Researcher: The target is a Nif11 domain-containing protein from Prochlorothrix hollandica: MSQPLNPTVSAFSQALERSPQHLERLRSFTSPLEVVTLAQDMGFELSPGDTKDLFQQAYLQWWSRIDPQFQPLFDTLRTDPALNHRHRDCKTPADVLALAAELGYPMTLAELQTLAAVALAQPGFSCEKLWFQSLGLGTV

The starting binder is an antibody Fv, its heavy (HC) and light (LC) chains each numbered sequentially: VH: EVQLQQSGAELVRPGALVKLSCKASGFTSTYNLMHWVKQRPEQGLELIGWILLSYGFTIYDPKFQDKASITADTSSNTAYLQLSSLTSEDTAVYYCARRTPDLRLYWGQGTTLTVSS VL: DIKMTQSPSSMSASLGESVTITCKASRDIKNNLSWYQQKPWKSPKTLIYYTNKLADGVPSRFSGSGSGQDYSLTISSLESDDTATYYCLQLRSRLQTFGSGTKLELK

In silico complex, binder last:
């Protein structure tokens, strides 16, 4: 994978990877807007287009690395507005397991924990990291 | 019913550039991952790379990174494989293969490329 | 990168016999393994997906098994139509890899 990235997004992501202090700050975020503020504090001005590119690239990097049996589930959750809303409203791992089963992708807690681990292993920011952390899956 | 229709055979000279196509029909899912696979005469199957058509997101085998360019036209449900700086090593049959959500591959009929001086 | 080691590279067997072709992955691929049959001048045909699920229209004398790193395709009661080259493919990683193929010929 050597496709060019948005230069601003790439520079911010690299700077973030080199800064444990700022990476730790991400762990407390509950909103994507907080990432724009962090970028400004680090000297990066993210346009709305830059922000969209950042989130989409991070999603695709995570999605391409997870167990492929679950790729269609997350594609559906990302592209269907009603299901996206339900996805974001999950508050516990059990909520996620129930939603996955309803959509025809039954998942064990161990499998969900593995999906979270893939997200946490990626450097830099992603909405997937924030989401899994909000479910309590990011502190192991 | 998924059907894949690949473009016709090509006979080209060394150093040329060629663009092969693969049109998919019978699906509307956003999970539209298309593989490109090379098979030289009497040889095995090699993945070139794949594209997630809805995003234009591509992954390449490093061996083909400087040889191949995979693109898509989502309005026509068509994936493309462009091969550059052609040599005799590029003489092969090229397949497209559509991955379904249950992880099956559906294969196109193949396109024969002959690079001849 | 996940390497797939397929064996044997070729084999001969008699009508009615049972044969087994193996693929070993360099890492656990969590059952993300498929098998394809390719006859001369033809596209590959899916036989088995997700380790042991039979594709539509494939005779039940084809079966798949395995887990972790070790997977097998078994063809029971060989018929003349089974003369072909067989490939495995791992789909676990973002860069999928084929086995090198097994050419099956009937005596």
């Amino acid at each position: 994978m050597s496709q060019p990235l948005n230069p601003t997004v790439s520079a911010f992501s690299q700077a973030l990877e080199r800064s444990p202090q700022h990476l730790e700050r991400l762990r407390s975020f509950t909103s994507p807007l907080e990432v724009v503020t962090l970028a400004q504090d680090m000297g990066f001005e993210l346009s709305p287009g830059d922000t969209k590119d950042l989130f989409q690239q991070a999603y695709l990097q995570w999605w391409s690395r997870i167990d492929p049996q679950f790729q269609p589930l997350f594609d559906t959750l990302r592209t269907d507005p009603a299901l996206n809303h339900r996805h974001r409203d999950c508050k516990t791992p059990a909520d996620v397991l129930a939603l996955a089963a309803e959509l025809g992708y039954p998942m064990t807690l161990a499998e969900l924990q593995t999906l979270a681990a893939v997200a946490l292993a990626q450097p830099g920011f992603s909405c997937e990291k924030l989401w899994f952390q909000s479910l309590g899956l990011g502190t192991v | 019913e998924v059907q894949l229709q690949q473009s016709g055979a090509e006979l080209v000279r060394p150093g040329a550039l060629v663009k092969l196509s693969c049109k998919a029909s019978g699906f509307t899912s956003t999970y539209n991952l298309m593989h490109w696979v090379k098979q030289r005469p009497e040889q095995g199957l090699e993945l070139i790379g794949w594209i997630l058509l809805s995003y234009g997101f591509t992954i390449y085998d490093p061996k083909f990174q400087d040889k191949a360019s995979i693109t898509a036209d989502t309005s026509s449900n068509t994936a493309y494989l462009q091969l550059s700086s052609l040599t005799s090593e590029d003489t092969a049959v090229y397949y497209c293969a559509r991955r379904t959500p249950d992880l099956r591959l559906y294969w196109g009929q193949g396109t024969t490329l002959t690079v001849s001086s | 990168d996940i390497k797939m080691t397929q064996s044997p590279s070729s084999m001969s067997a008699s009508l009615g016999e049972s044969v087994t072709i193996t693929c070993k992955a360099s890492r656990d691929i969590k059952n993300n393994l498929s098998w394809y049959q390719q006859k001369p001048w033809k596209s590959p045909k899916t036989l088995i997906y997700y380790t042991n699920k039979l594709a539509d229209g494939v005779p039940s004398r084809f079966s798949g098994s395995g887990s972790g790193q070790d997977y097998s395709l078994t063809i029971s009661s060989l018929e003349s139509d089974d003369t072909a080259t067989y490939y495995c493919l791992q789909l676990r990683s973002r860069l999928q890899t084929f086995g090198s193929g097994t050419k099956l010929e009937l005596k």

How does it sit?

Modeller: All structures and binding effects here are inferred by computation, not observed. The Fv lies along a mostly helical stretch from target Gln56 to Thr79. HC Tyr31, Leu33 and Leu52 gather around target Trp63, while HC Tyr55 and Phe57 cover Leu60. The third HC loop meets target Pro68, Gln71 and Pro72, and the LC reaches Gln61 and Ser64 through Pro68.

Researcher: The first step changes HC tryptophan 50 to phenylalanine and HC phenylalanine 57 to leucine. Both original rings rest on target Ser64, and Phe57 also on Leu60. Does the variant lose predicted affinity?

Modeller: Yes, a great deal, and no reliable pose emerges. Smaller side chains may leave this helix face poorly covered, though either substitution could be responsible.

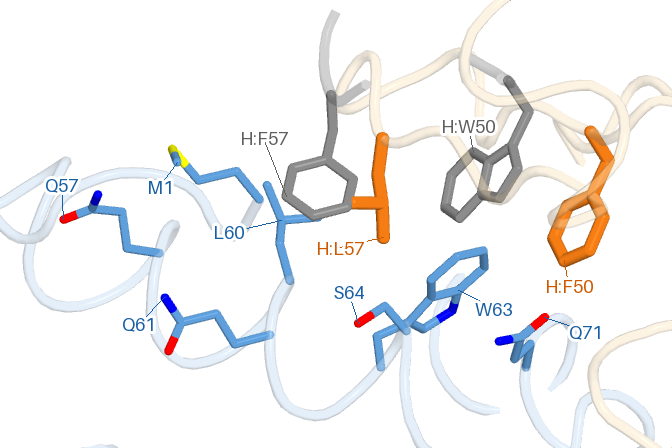
HC tryptophan 50 to phenylalanine and phenylalanine 57 to leucine near target Leu60, Trp63 and Ser64, with old side chains gray, new ones orange and target residues blue. Each close-up shows one of several predicted models, with close polar atoms joined by dashes; the text counts only contacts that most of the models share.

Researcher: Next come HC proline 101 to aspartate and HC leucine 103 to tyrosine, where the old residues touch target Pro72 and Pro68 respectively. Would this be expected to bind less well than the parent?

Modeller: Yes, far less well, with no dependable placement. A carboxylate may suit the nonpolar proline surface poorly, or the tyrosine may crowd it.

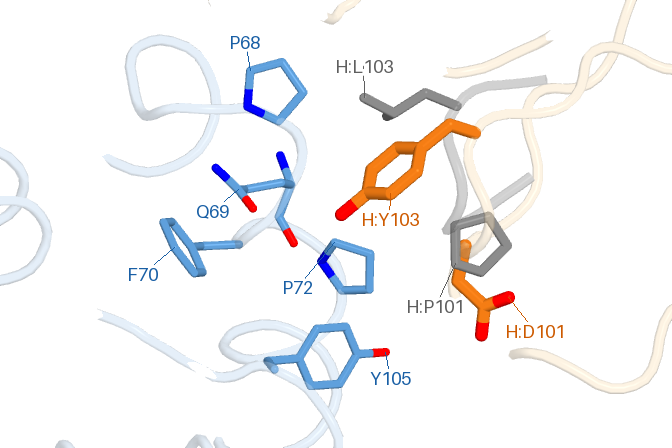
HC proline 101 to aspartate and leucine 103 to tyrosine beside target Pro68 and Pro72.

Researcher: LC tyrosine 50 to phenylalanine alters a ring that only grazes target Gln69. Which ranks as the stronger predicted binder, variant or parent?

Modeller: The variant, which becomes the parent. LC Phe50 now packs against Gln69. Without a hydroxyl needing water or a partner, the ring probably settles closer.

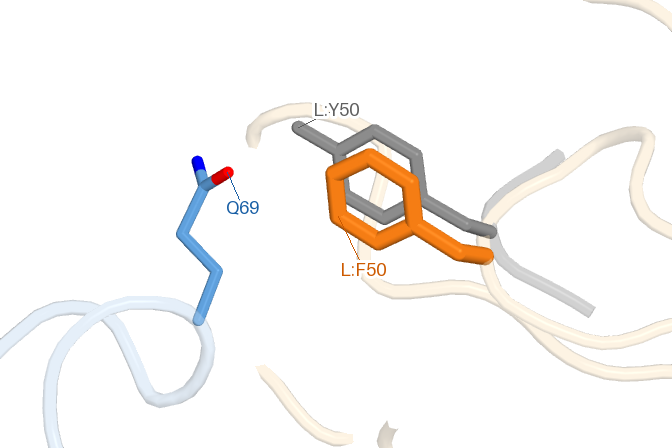
LC tyrosine 50 to phenylalanine beside target Gln69.

Researcher: HC arginine 99 to threonine replaces a residue that hydrogen-bonds to target Gln71. Is computed binding diminished?

Modeller: Yes, sharply, and the pose becomes uncertain. As the only substitution, it shows that the position matters. Threonine lacks arginine's reach and charge, and may also support the loop differently.

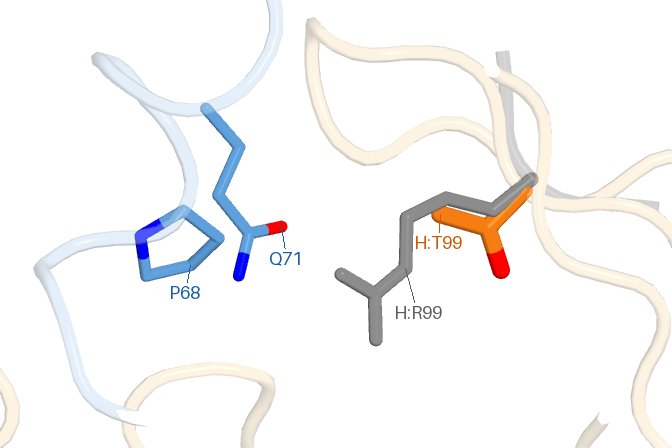
HC arginine 99 to threonine, overlaid on the parent's pose, near target Pro68 and Gln71.

Researcher: Now take HC threonine 30 to asparagine, phenylalanine 57 to valine and isoleucine 59 to tyrosine, plus LC arginine 92 to leucine. Thr30 hydrogen-bonds to target Asp75, Phe57 touches Ser2, Leu60, Gln61 and Ser64, Ile59 brushes Met1 and Ser2, and Arg92 lies against Asp67. Is predicted affinity lost?

Modeller: Yes, heavily, again without a trustworthy pose. Valine seems too small to replace the broad HC Phe57 contact, but any of the four could contribute.

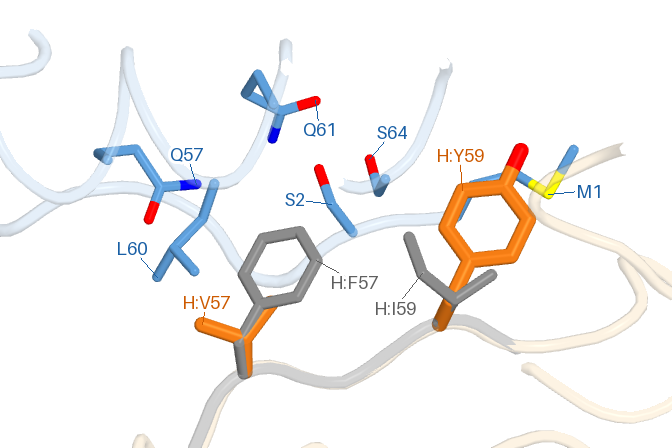
HC phenylalanine 57 to valine and isoleucine 59 to tyrosine, overlaid on the parent's pose, near target Met1, Ser2, Leu60 and Ser64.

Researcher: HC leucine 52 to lysine comes with LC arginine 92 to tyrosine. The leucine touches target Trp63 and the arginine Asp67. Would the modelled variant bind less well?

Modeller: No, it is predicted to bind better, and both substitutions carry forward. HC Lys52 keeps Trp63, adds Leu60 and forms a salt bridge with Asp75. Lysine plausibly fits because its hydrocarbon stem covers the tryptophan while its charged tip reaches the acid. LC Tyr92 spans Asp67 and Pro68. Nearby, HC Trp50 shifts from Ser64 to Trp63, and HC Arg99 loses its Gln71 bond, so that bond alone probably does not explain the arginine's value. Neither substitution can take sole credit.

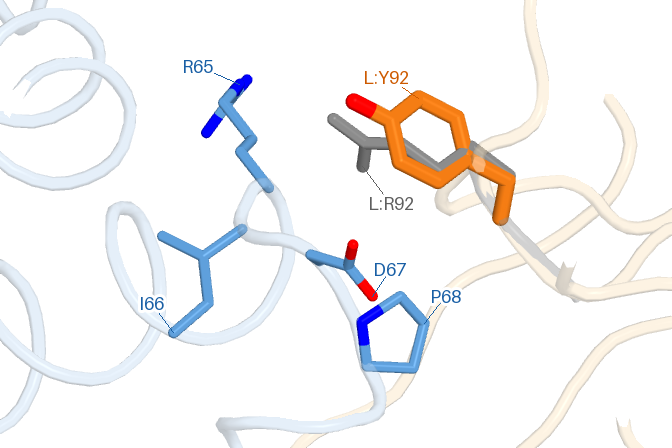
LC arginine 92 to tyrosine beside target Asp67 and Pro68.

Researcher: Consider HC threonine 58 to leucine with LC leucine 91 to proline, tyrosine 92 to glutamine and arginine 94 to threonine. Thr58 skims target Met1 and Ser2, and Leu91 skims Pro68. Tyr92 covers Asp67 and Pro68, while Arg94 hydrogen-bonds to Gln61 and Ser64 and lies against Arg65. How do the predictions rank variant and parent?

Modeller: The parent is far stronger. HC Leu58 and LC Pro91 remain marginal, LC Gln92 hardly reaches the target, and LC Thr94 bonds only to the Ser64 backbone. LC Asn32 also leaves Pro68. The LC seems to lose much of its hold.

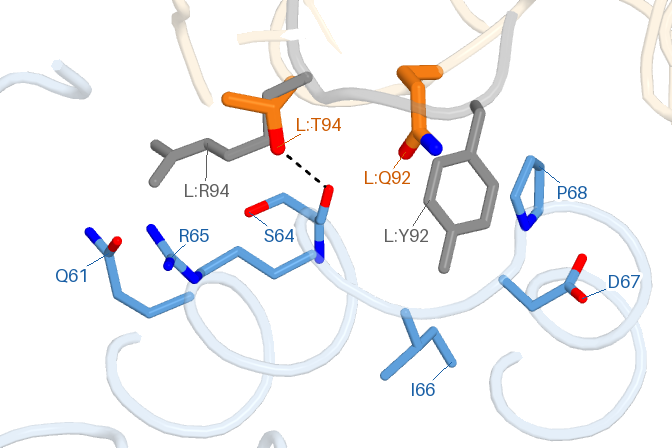
LC tyrosine 92 to glutamine and arginine 94 to threonine near target Gln61, Ser64, Asp67 and Pro68.

Researcher: Next are HC tyrosine 31 to serine and HC phenylalanine 57 to histidine. Tyr31 contacts target Trp63, Gln71 and Pro72, hydrogen-bonding to Gln71, and Phe57 contacts Ser2, Leu60 and Ser64. Is modelled binding diminished?

Modeller: Yes. HC Ser31 keeps Pro72 and bonds to Asp75 but gives up Trp63 and Gln71. HC His57 keeps Leu60 and bonds to Ser2 but leaves Ser64. The new hydrogen bonds apparently do not repay the lost packing.

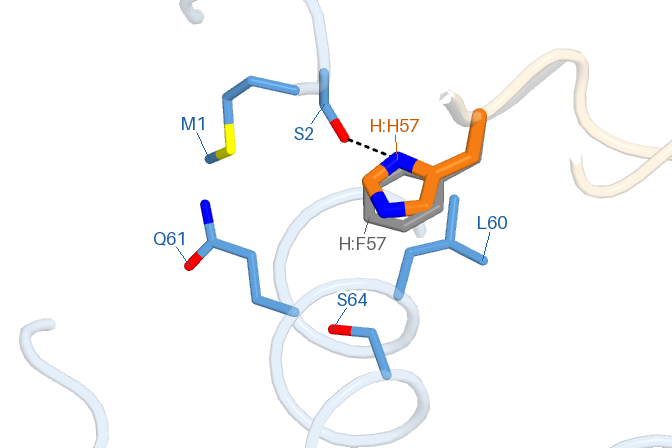
HC phenylalanine 57 to histidine near target Ser2, Leu60 and Ser64.

Researcher: From the same parent, take HC tyrosine 31 to phenylalanine and HC lysine 52 to histidine. Tyr31 has those same contacts, and Lys52 touches target Leu60 and Trp63 and pairs with Asp75. Does computed affinity drop?

Modeller: No, it is about preserved, and the parent stays. HC Phe31 keeps the packing without the Gln71 bond, which HC Arg99 now makes. HC His52 touches Trp63 and hydrogen-bonds to Asp75. This suggests that the ring at 31 matters more than its hydroxyl, and that 52 accepts another polar partner for the acid.

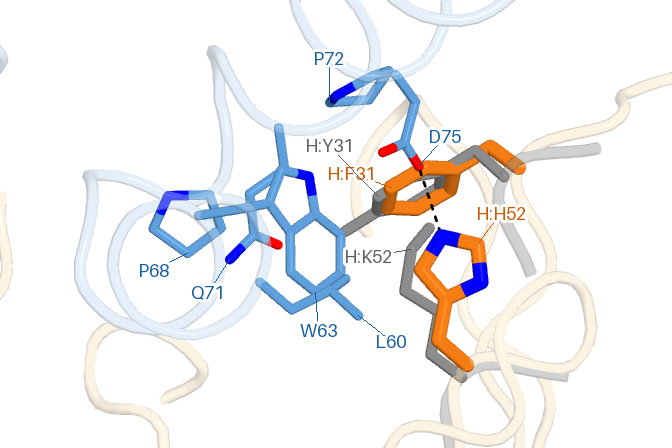
HC tyrosine 31 to phenylalanine and lysine 52 to histidine near target Trp63, Gln71, Pro72 and Asp75.

Researcher: This step makes HC substitutions asparagine 32 to histidine, leucine 53 to proline, glycine 56 to glutamine and proline 101 to arginine. Only Pro101 has a steady contact, with target Pro72. Would predicted binding be weaker?

Modeller: No, stronger, and all four enter the parent. HC Arg101 retains Pro72 and hydrogen-bonds to target Tyr105. HC Tyr31 trades Gln71 for Asp75, and HC Lys52 leaves Leu60. Arginine's reach is a plausible explanation, but the other three, though still without steady contacts, might help by shaping their loops.

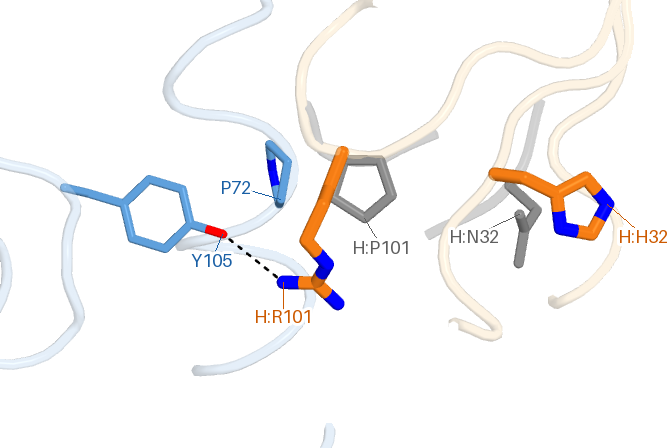
HC proline 101 to arginine and asparagine 32 to histidine, with target Pro72 and Tyr105.

Researcher: Now come HC phenylalanine 57 to tyrosine and HC arginine 101 to tyrosine. Phe57 sits on target Ser2, Leu60 and Ser64, and Arg101 has the contacts you just described. Which design is predicted to bind more strongly?

Modeller: The parent. HC Tyr57 keeps the same partners, while HC Tyr101 keeps Pro72 but misses Tyr105. LC Arg94 also loses its Gln61 bond. Those losses may outweigh new hydrogen bonds from HC Tyr55 to Arg78 and HC Arg99 to Gln71.

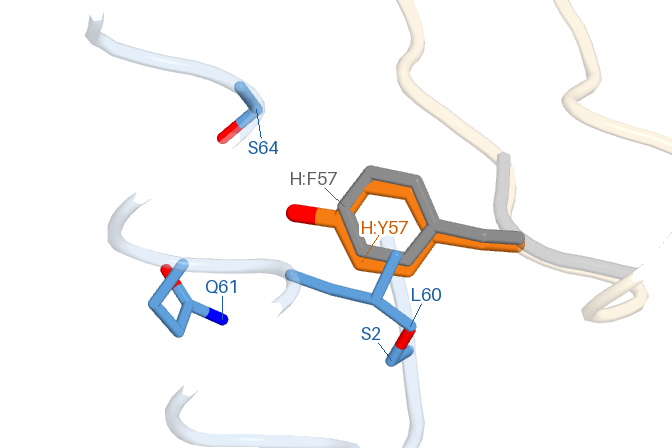
HC phenylalanine 57 to tyrosine near target Ser2, Leu60 and Ser64.

Researcher: Take HC tyrosine 31 to asparagine and arginine 101 to histidine, with LC tyrosine 92 to lysine and arginine 94 to asparagine. Tyr31 covers target Trp63, Pro72 and Asp75, Arg101 reaches Pro72 and Tyr105, Tyr92 touches Asp67, and Arg94 engages Gln61, Ser64 and Arg65. Is computed binding reduced?

Modeller: Yes. HC Asn31 has no steady contact, HC His101 keeps only Pro72, and LC Asn94 only Ser64. LC Lys92 just brushes Ile66 and Pro68, forming no salt bridge with Asp67. The losses probably accumulate.

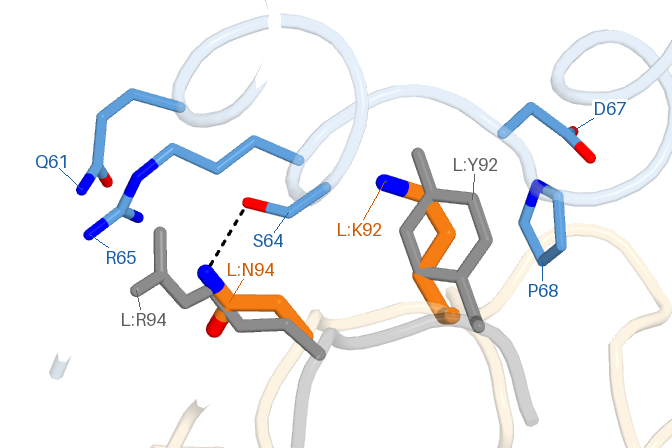
LC tyrosine 92 to lysine and arginine 94 to asparagine near target Gln61, Ser64 and Asp67.

Researcher: HC arginine 99 to aspartate is paired with LC arginine 94 to serine. Arg99 now only grazes target Pro68 and Gln71, while Arg94 bonds to Gln61 and Ser64 beside the like-charged Arg65. Does the variant lose predicted affinity?

Modeller: Yes, by a wide margin. HC Asp99 has no steady contact and LC Ser94 scarcely meets Ser64. Any relief from repulsion seems outweighed by lost hydrogen bonds. Arg99's faint contacts explain little, though it may support the loop or complement target Asp67 and Asp75 from a distance.

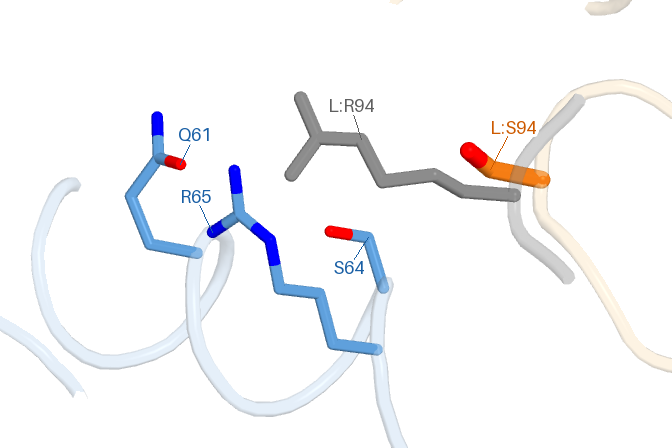
LC arginine 94 to serine near target Gln61, Ser64 and Arg65.

Researcher: Consider HC tyrosine 31 to tryptophan, threonine 58 to valine and leucine 103 to isoleucine, plus LC tyrosine 92 to proline. Tyr31 covers target Trp63, Pro72 and Asp75, Thr58 makes a backbone hydrogen bond with Ser2, Leu103 touches Pro68 and Gln69, and Tyr92 touches Asp67. Would this be expected to bind less well?

Modeller: Yes. HC Trp31 adds Gln71 packing and an Asp75 hydrogen bond, and HC Val58 moves its backbone bond to Met1. However, HC Ile103 loses Gln69 and LC Pro92 loses Asp67, which could mask any benefit from the tryptophan.

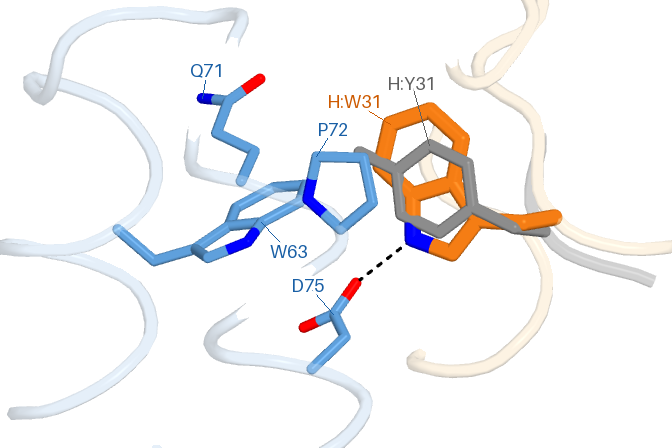
HC tyrosine 31 to tryptophan near target Trp63, Gln71, Pro72 and Asp75.

Researcher: Which design is best overall?

Modeller: The current parent, confidently posed and predicted to bind far better than the start. It carries HC His32, Lys52, Pro53, Gln56 and Arg101, with LC Phe50 and Tyr92: VH: EVQLQQSGAELVRPGALVKLSCKASGFTSTYHLMHWVKQRPEQGLELIGWIKPSYQFTIYDPKFQDKASITADTSSNTAYLQLSSLTSEDTAVYYCARRTRDLRLYWGQGTTLTVSS VL: DIKMTQSPSSMSASLGESVTITCKASRDIKNNLSWYQQKPWKSPKTLIYFTNKLADGVPSRFSGSGSGQDYSLTISSLESDDTATYYCLQLYSRLQTFGSGTKLELK

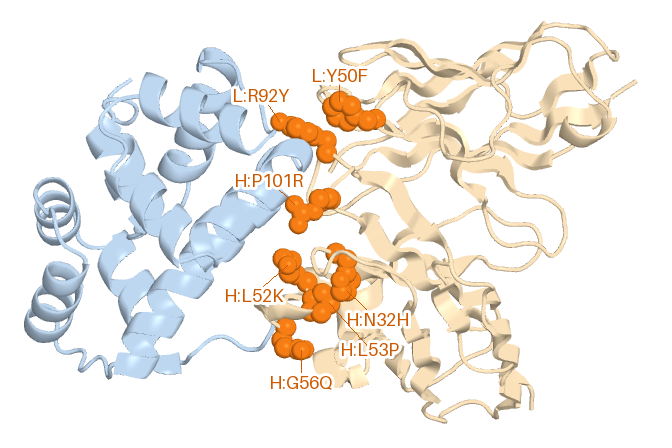
The final complex, with the target pale blue, the binder pale orange and side chains that differ from the start as orange spheres.

Researcher: What does this target want from a binder?

Modeller: The predictions favor aromatic cover over target Leu60, Trp63, Ser64 and Pro72, supplied by HC Tyr31, Trp50, Tyr55 and Phe57. Along target Asp67 to Gln69, they favor LC Tyr92, HC Leu103 and LC Phe50, the only improvement isolated by a single substitution. Long polar side chains complete the interface: lysine, or perhaps histidine, at HC 52 for Asp75, arginine at HC 101 for Tyr105, and arginine at LC 94 for Gln61 and Ser64. HC Arg99 is worth keeping despite its sparse contacts. The predictions disfavor shortening these arginines, putting acids in the third HC loop, and trading rings for small side chains, though most of that evidence comes from combined substitutions.